# Shaping a minibinder against a fungal velvet domain protein

The target is a velvet domain-containing protein from the fungal order Xylariales, and the sequence used here may be a single domain of it. The binding site combines β-strands with neighbouring loops, and presents hydrophobic, hydroxyl-bearing and charged side chains.

Target sequence: MVTVEVQPPNHAQAGALLYPPLVVSSESNADIDFVQVVLLDPYGRVLEDQLSGTLTTSMKSVDDGQASGSSGSLEYATFPDLAIAYTGAYTLRVNAVRMDYNSPNGAAAVIVSSTTTREINSYVDPVDSQVPCKEVKGYPTSFAFGAAAGY

Starting minibinder, 63 residues: MKVYISLEELEELIENAKNPYFKRDLIDIYNEIARQGFKAKPEFVFEEEMEGGKMYIIVFIPQ

Modelled complex:
Amino acid sequence: MVTVEVQPPNHAQAGALLYPPLVVSSESNADIDFVQVVLLDPYGRVLEDQLSGTLTTSMKSVDDGQASGSSGSLEYATFPDLAIAYTGAYTLRVNAVRMDYNSPNGAAAVIVSSTTTREINSYVDPVDSQVPCKEVKGYPTSFAFGAAAGY
Amino acid sequence: MKVYISLEELEELIENAKNPYFKRDLIDIYNEIARQGFKAKPEFVFEEEMEGGKMYIIVFIPQ
Repeated sequence: MVTVEVQPPNHAQAGALLYPPLVVSSESNADIDFVQVVLLDPYGRVLEDQLSGTLTTSMKSVDDGQASGSSGSLEYATFPDLAIAYTGAYTLRVNAVRMDYNSPNGAAAVIVSSTTTREINSYVDPVDSQVPCKEVKGYPTSFAFGAAAGY
Repeated sequence: MKVYISLEELEELIENAKNPYFKRDLIDIYNEIARQGFKAKPEFVFEEEMEGGKMYIIVFIPQ
């Protein structure tokens, strides 16, 4: 099951990178081949060409050397460069996809998990506060720093 | 569902792929694009066996 670890901002400036970067996690045994993010309007319809950035990426495992010797049961995907072109109210849907090669018709893509972020209100004017109150599960600091470096 | 990816995203997926069948498919797409001089955008078509329709991976070369 894919889980949002770092929510996108509740308020954003149109055209500007979303901060903090969206981060999602899943259990490593979920066998997710890639994740995709799409932009939704308030009615749940997919909006094409209004979300920019890296929209498709892989899950990356982190055997966390700083936490403990327990095997890394979580994998993470980061979306460091998302931006919404227009003003309005939006959400992001994250689809976790598994490729199934045991299908009788060859390869099949299966959405094995899907989740939706909190609402993002996009404005013309800059956002005054950039320090969200966020509870971040112990995902590795290097992923968080890497996600932030692109803006 | 169509999945549009850049060449950079394709390279990232190849690097991090754990599923060897998926990795081979991604490499085949990359090699076909390279054979065409990074000018063509092949479609990579997957059928979803469950409700929700077919999935396509479409790679475009930004130029």

All structures and binding effects described here are computed, and none is measured.

At the start, the binder's first strand lies against target Gln36 and Thr56, while its first helix follows the target loop from Thr54 to Lys60. The next loop and the second helix meet target Asp33, Phe34, Glu75, Met99 and Tyr101. Each trial alters the template, meaning the best design so far, and is compared with it. Residues belong to the binder unless marked as the target's.

## The first helix and the second strand

Trial 1. As a result of p.Leu13Ser, predicted affinity decreases sharply. Leu13, on the first helix, rests against target Thr57 and Ser58, whereas the serine variant cannot be placed reliably on the target. A small polar side chain probably cannot fill the space that leucine occupies.

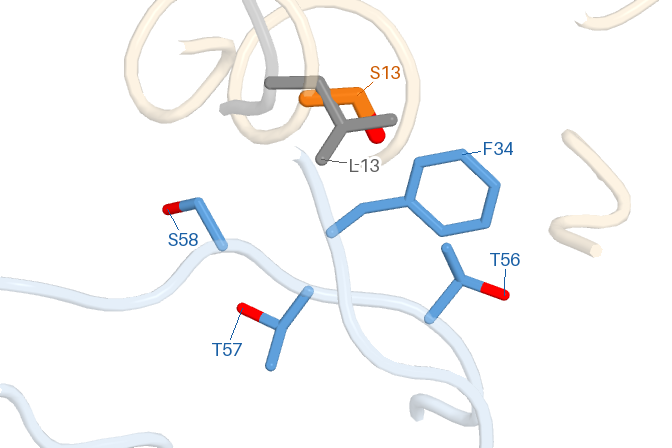
The p.Leu13Ser change near target Phe34, Thr57 and Ser58, with the old side chain gray, the new one orange and target residues blue. The close-ups each come from a single predicted structure, whose polar contacts are dashed; the text follows the consensus of the predictions, so the two can differ.

Trial 2. Against the template, the variant with p.Asn16Leu and p.Glu48Arg is predicted to bind better. Asn16 touches target Ser58, and Leu16 also reaches target Lys60, whose hydrocarbon stem may suit leucine. On the second strand, position 48 trades a glancing contact with target Ile111 for equally faint ones with target Tyr101 and Ala107.

The binder shifts, so that Tyr4 gains hydrogen bonds to target Glu48 and Thr56, while Glu9 and Glu12 lose theirs to target Leu55 and Ser58, respectively. Neither change can be credited alone, and both enter the template.

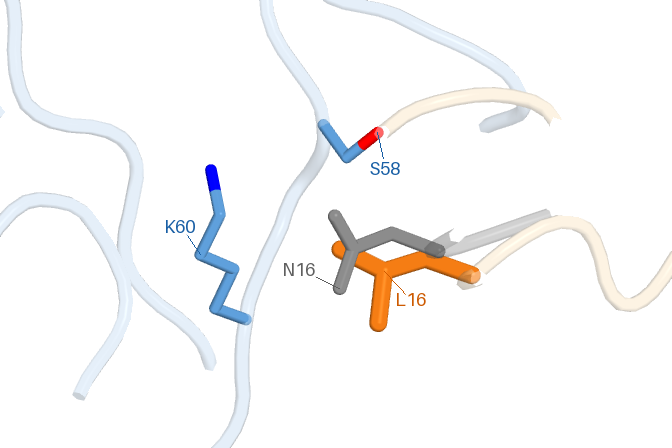
The p.Asn16Leu change beside target Ser58 and Lys60.

Trial 3. In mutant p.Glu12Tyr, modelled binding is greatly diminished. Glu12 lies against target Lys60 and forms a salt bridge with it. With tyrosine, no convincing complex emerges, plausibly because a bulky neutral ring cannot replace the charge pair.

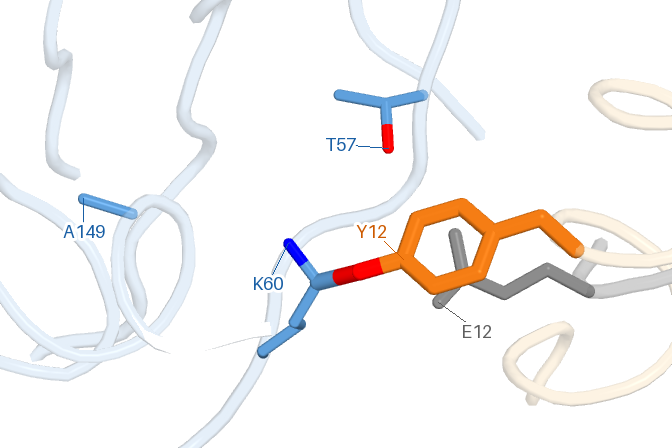
The p.Glu12Tyr change with target Thr57, Lys60 and Ala149.

## The loops, the first strand and the first helix

Trial 4. The sequence containing p.Glu51His is expected to bind about as tightly as the template. Glu51, in the loop after the second strand, hydrogen-bonds to target Ser103, touches target Asn105 and pairs backbones with target Ala107. In a shifted pose, His51 instead bonds to the backbone of target Asp49 and touches target Ser52. Gains and losses appear to cancel, and the template keeps Glu51.

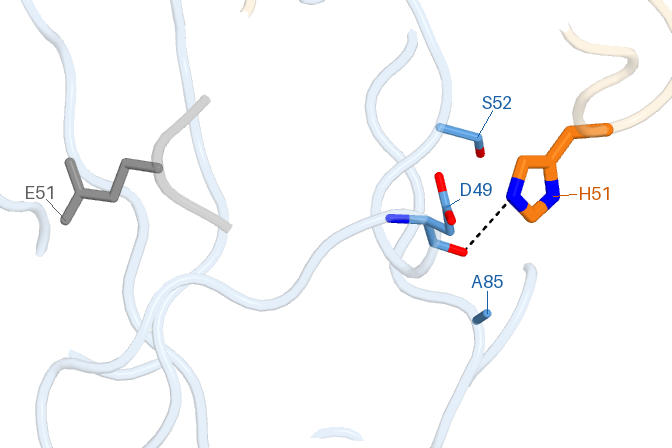
The p.Glu51His change with target Asp49, Ser52 and Ala85.

Trial 5. In predicted binding, the variant with p.Tyr4Ser and p.Glu9Asn is severely impaired. On the first strand, Ser4 retains backbone bonding to target Thr56 but lacks tyrosine's hydrogen bond to target Glu48 and its packing against target Leu55. On the first helix, Asn9 keeps the bond to target Thr57 and adds contacts with target Thr54 and Thr56. The binder moves, and Asn19 loses its bond to target Asp33. The missing ring, the missing charge or both could be responsible.

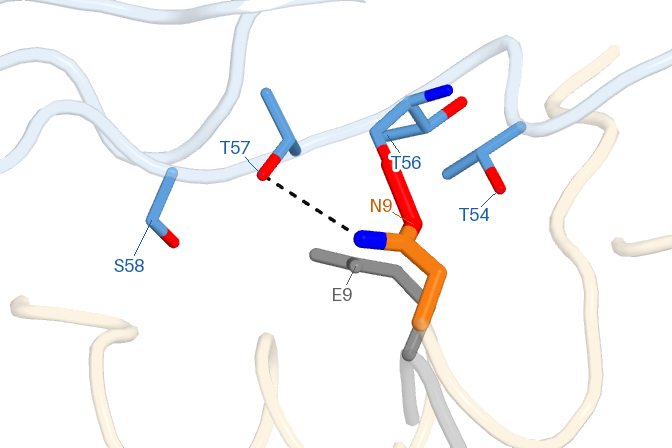
The p.Glu9Asn change near target Thr54, Thr56 and Thr57.

Trial 6. With p.Glu12Gln and p.Leu13Asn, computed affinity falls steeply. In the template, these positions supply the salt bridge to target Lys60 and packing against target Ser58, but the variant has no dependable bound pose. A charge and a hydrophobic side chain disappear together, so their effects cannot be separated.

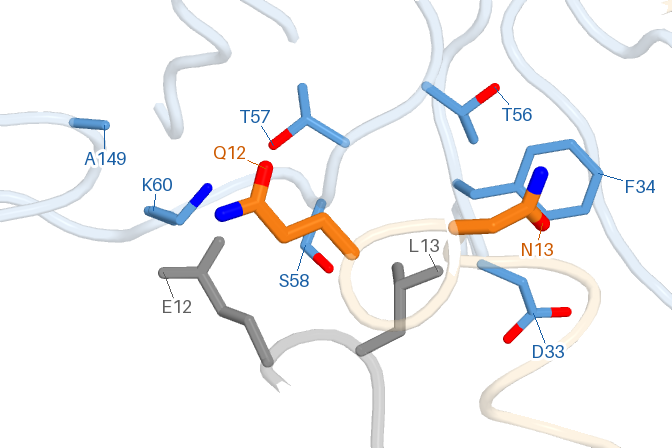
The p.Glu12Gln and p.Leu13Asn changes with target Phe34, Ser58 and Lys60.

Trial 7. Compared with the template, p.Asn19Met is predicted to bind far worse. From the loop between the helices, Asn19 hydrogen-bonds to target Asp33 and the backbone of target Met99, and touches target Tyr101. Methionine has no amide to make those bonds, which may explain why the variant's placement is uncertain.

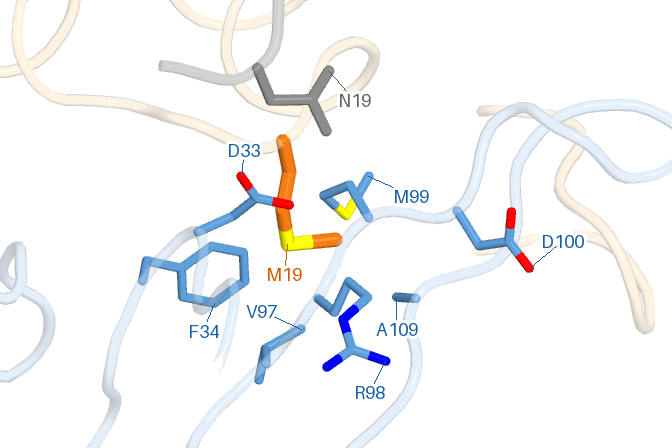
The p.Asn19Met change among target Asp33, Phe34 and Met99.

Trial 8. In the mutant carrying p.Glu9Asn and p.Glu51Asp, modelled binding is much diminished. Glu9 bonds to target Thr57, and Glu51 engages target Ser103, Asn105 and Ala107. No trustworthy pose shows what their replacements do. Asn9 also features in trial 5, making it a suspect, but neither trial isolates it.

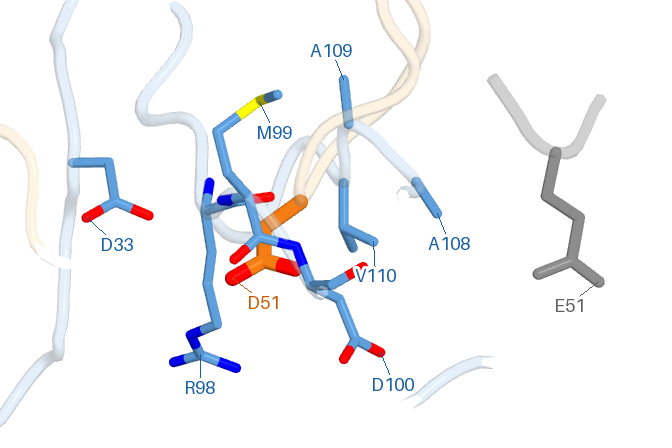
The p.Glu51Asp change with target Arg98, Met99, Ala108 and Ala109.

Trial 9. The sequence containing p.Glu12Met and p.Leu16Ile is expected to bind far more loosely. Both original residues touch target Lys60, and the variant finds no well-defined position. Methionine cannot form the salt bridge, and β-branched isoleucine suits a helix less well than leucine, so either may contribute.

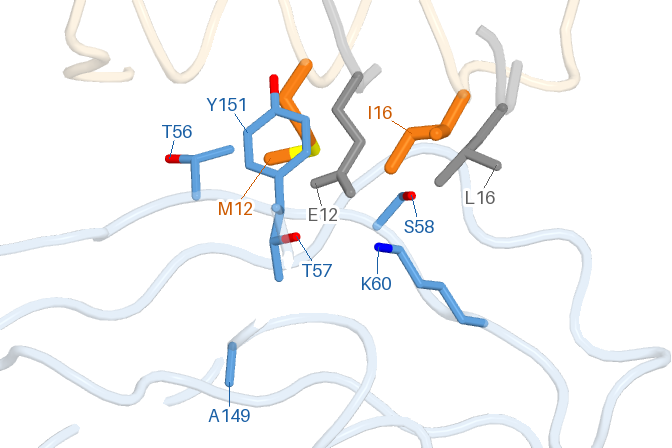
The p.Glu12Met and p.Leu16Ile changes near target Thr57, Ser58 and Lys60.

## The surface around target Met99

Trial 10. In computed binding, the p.Met50Ile variant is impaired. Met50 extends from the second strand across target Met99, Ala107, Ala108 and Ala109, while Ile50 reaches only target Ala107. The longer, more flexible methionine seems to cover this nonpolar patch better.

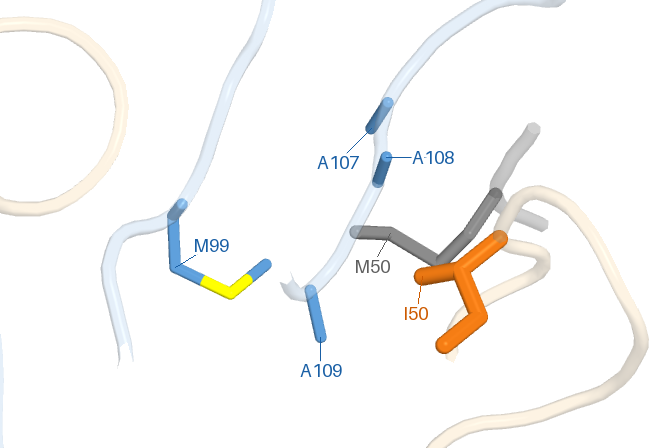
The p.Met50Ile change beside target Met99 and Ala107 to Ala109.

Trial 11. As a result of p.Asn19Leu, predicted affinity drops greatly. Leucine is close to asparagine in size but cannot reproduce its hydrogen bonds to target Asp33 and Met99, and no reliable complex is obtained. Together with trial 7, this suggests that the position depends on polar bonding.

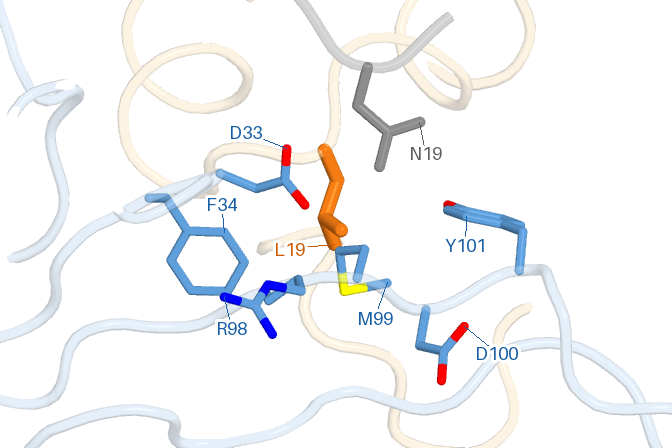
The p.Asn19Leu change with target Asp33, Met99 and Tyr101.

## The first helix along the target's threonine-rich loop

Trial 12. Relative to the template, p.Glu9Asp is predicted to bind far better. Glu9 hydrogen-bonds to target Thr57, whereas the shorter Asp9 only grazes target Thr54 and Thr56. Glu12 and Leu16 also lose some packing, so the contacts do not explain the gain. Asp9 joins Leu16 and Arg48 in the template.

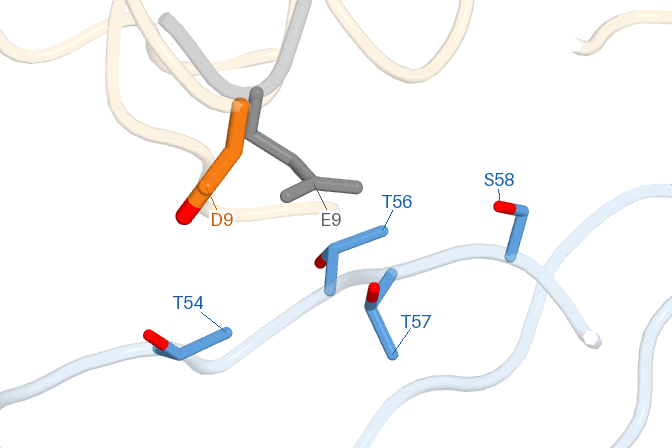
The p.Glu9Asp change near target Thr54, Thr56 and Thr57.

Trial 13. In mutant p.Asp9Ser, modelled binding is strongly diminished. Serine brushes the same target threonines as aspartate, but Leu16, Asn19 and Met55 lose packing against target Lys60, Asp33 and Phe34, respectively. Since aspartate outperforms both glutamate and serine, the position may prefer a side chain that is both short and negatively charged.

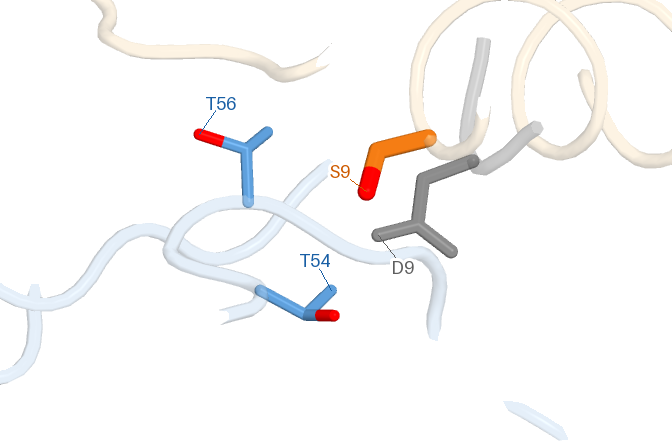
The p.Asp9Ser change beside target Thr54 and Thr56.

Trial 14. The sequence containing p.Asp9Thr and p.Leu13Asn is expected to bind much more loosely. In this template Asp9 makes little contact, while Leu13 sits against target Phe34 and Ser58. The variant cannot be positioned with confidence. Either change could be costly, since serine alone is poorly tolerated at each position.

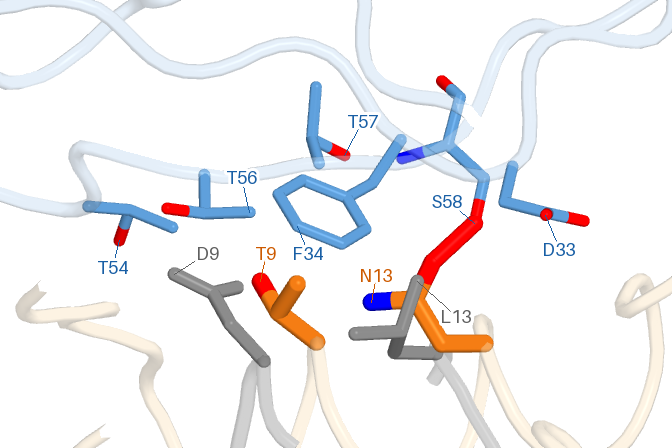
The p.Asp9Thr and p.Leu13Asn changes with target Phe34, Thr54, Thr56 and Ser58.

Trial 15. In predicted binding, the p.Glu12Asp variant is weakened. Glu12 forms the salt bridge to target Lys60, but Asp12 makes no lasting target contact despite having the same charge. The shortening that helps at position 9 apparently leaves this carboxylate out of reach of its partner.

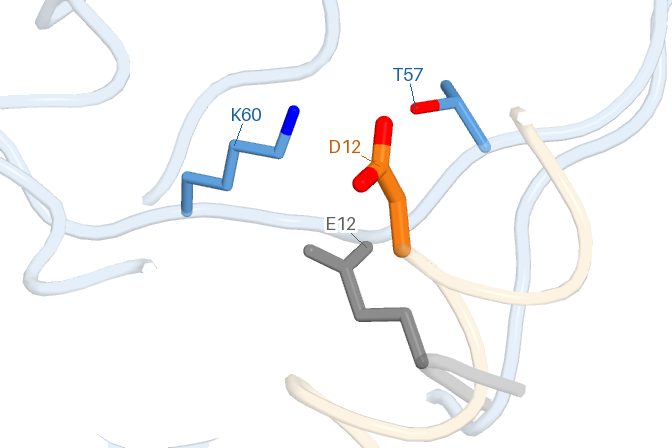
The p.Glu12Asp change near target Thr57 and Lys60.

## The second helix and the second and third strands

Trial 16. With p.Asp25Tyr and p.Met50Trp, computed affinity decreases sharply. Asp25, on the second helix, touches and hydrogen-bonds to target Tyr101, while Met50 covers target Met99 and Ala107 to Ala109. The variant yields no credible bound arrangement. The larger rings may crowd the interface, though neither is tested alone.

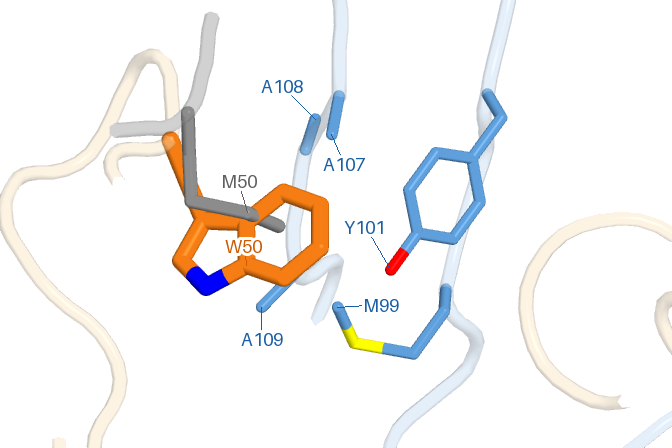
The p.Met50Trp change among target Met99, Tyr101 and Ala107 to Ala109.

Trial 17. Set against the template, p.Phe60Arg is predicted to bind better. Phe60, on the third strand, has no persistent target contact, whereas Arg60 forms a salt bridge with target Asp49. Elsewhere, Arg48 gains packing against target Met99, as Met50 loses it and Asn19 loses its bond to that residue's backbone. The new charge pair is a likely source of the gain, and Arg60 is kept.

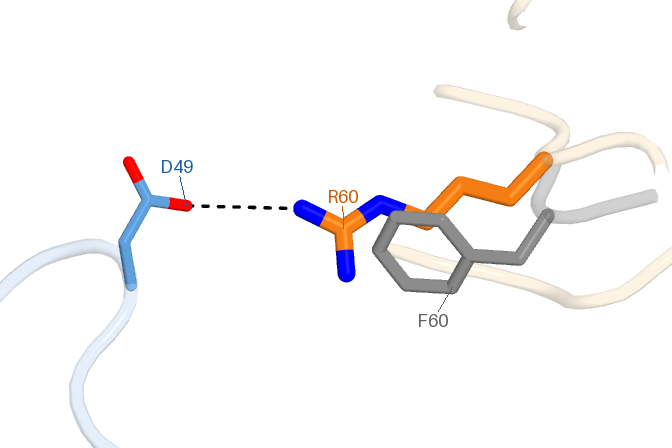
The p.Phe60Arg change beside target Asp49.

## The whole interface

The best design carries p.Glu9Asp, p.Asn16Leu, p.Glu48Arg and p.Phe60Arg. It is predicted to bind far better than the start, and its interface is modelled with confidence.

Final sequence: MKVYISLEDLEELIELAKNPYFKRDLIDIYNEIARQGFKAKPEFVFEREMEGGKMYIIVRIPQ

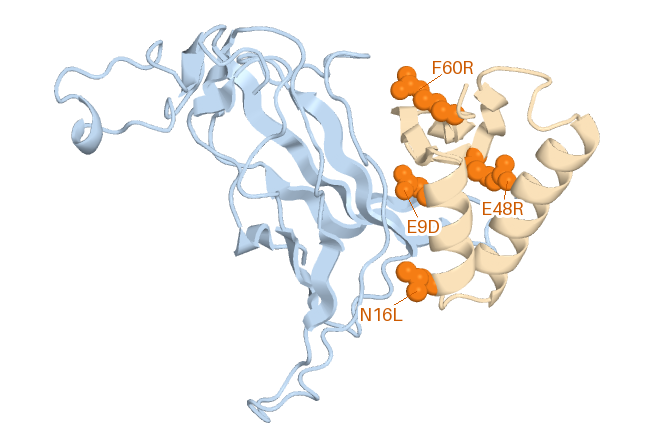
The final complex, with the target pale blue, the binder pale orange and side chains that differ from the start as orange spheres.

Along the target loop from Thr54 to Lys60, the predictions favor a short acidic residue at binder position 9, a glutamate long enough to reach target Lys60 at 12, and a hydrophobic leucine at 13. Leu16 and Arg48 are supported only as a pair. Nearby, the modelled first strand bonds through its backbone to target Gln36 and Thr56, and Tyr4 engages target Glu48 and Leu55.

Elsewhere, the predictions favor a hydrogen-bonding asparagine at 19 facing target Asp33, a flexible methionine at 50 near target Ala109, and a positive arginine at 60 opposite target Asp49. Tyr21, Phe22 and Asp25 meet target Tyr101, and Phe22 and Met55 cover target Phe34 and Met99, although no trial isolates their contributions.

The single changes to avoid are serine at 9 or 13, a shorter or aromatic residue at 12, hydrophobic replacements at 19 and isoleucine at 50. Placing large aromatic rings at both 25 and 50 is also predicted to weaken binding greatly.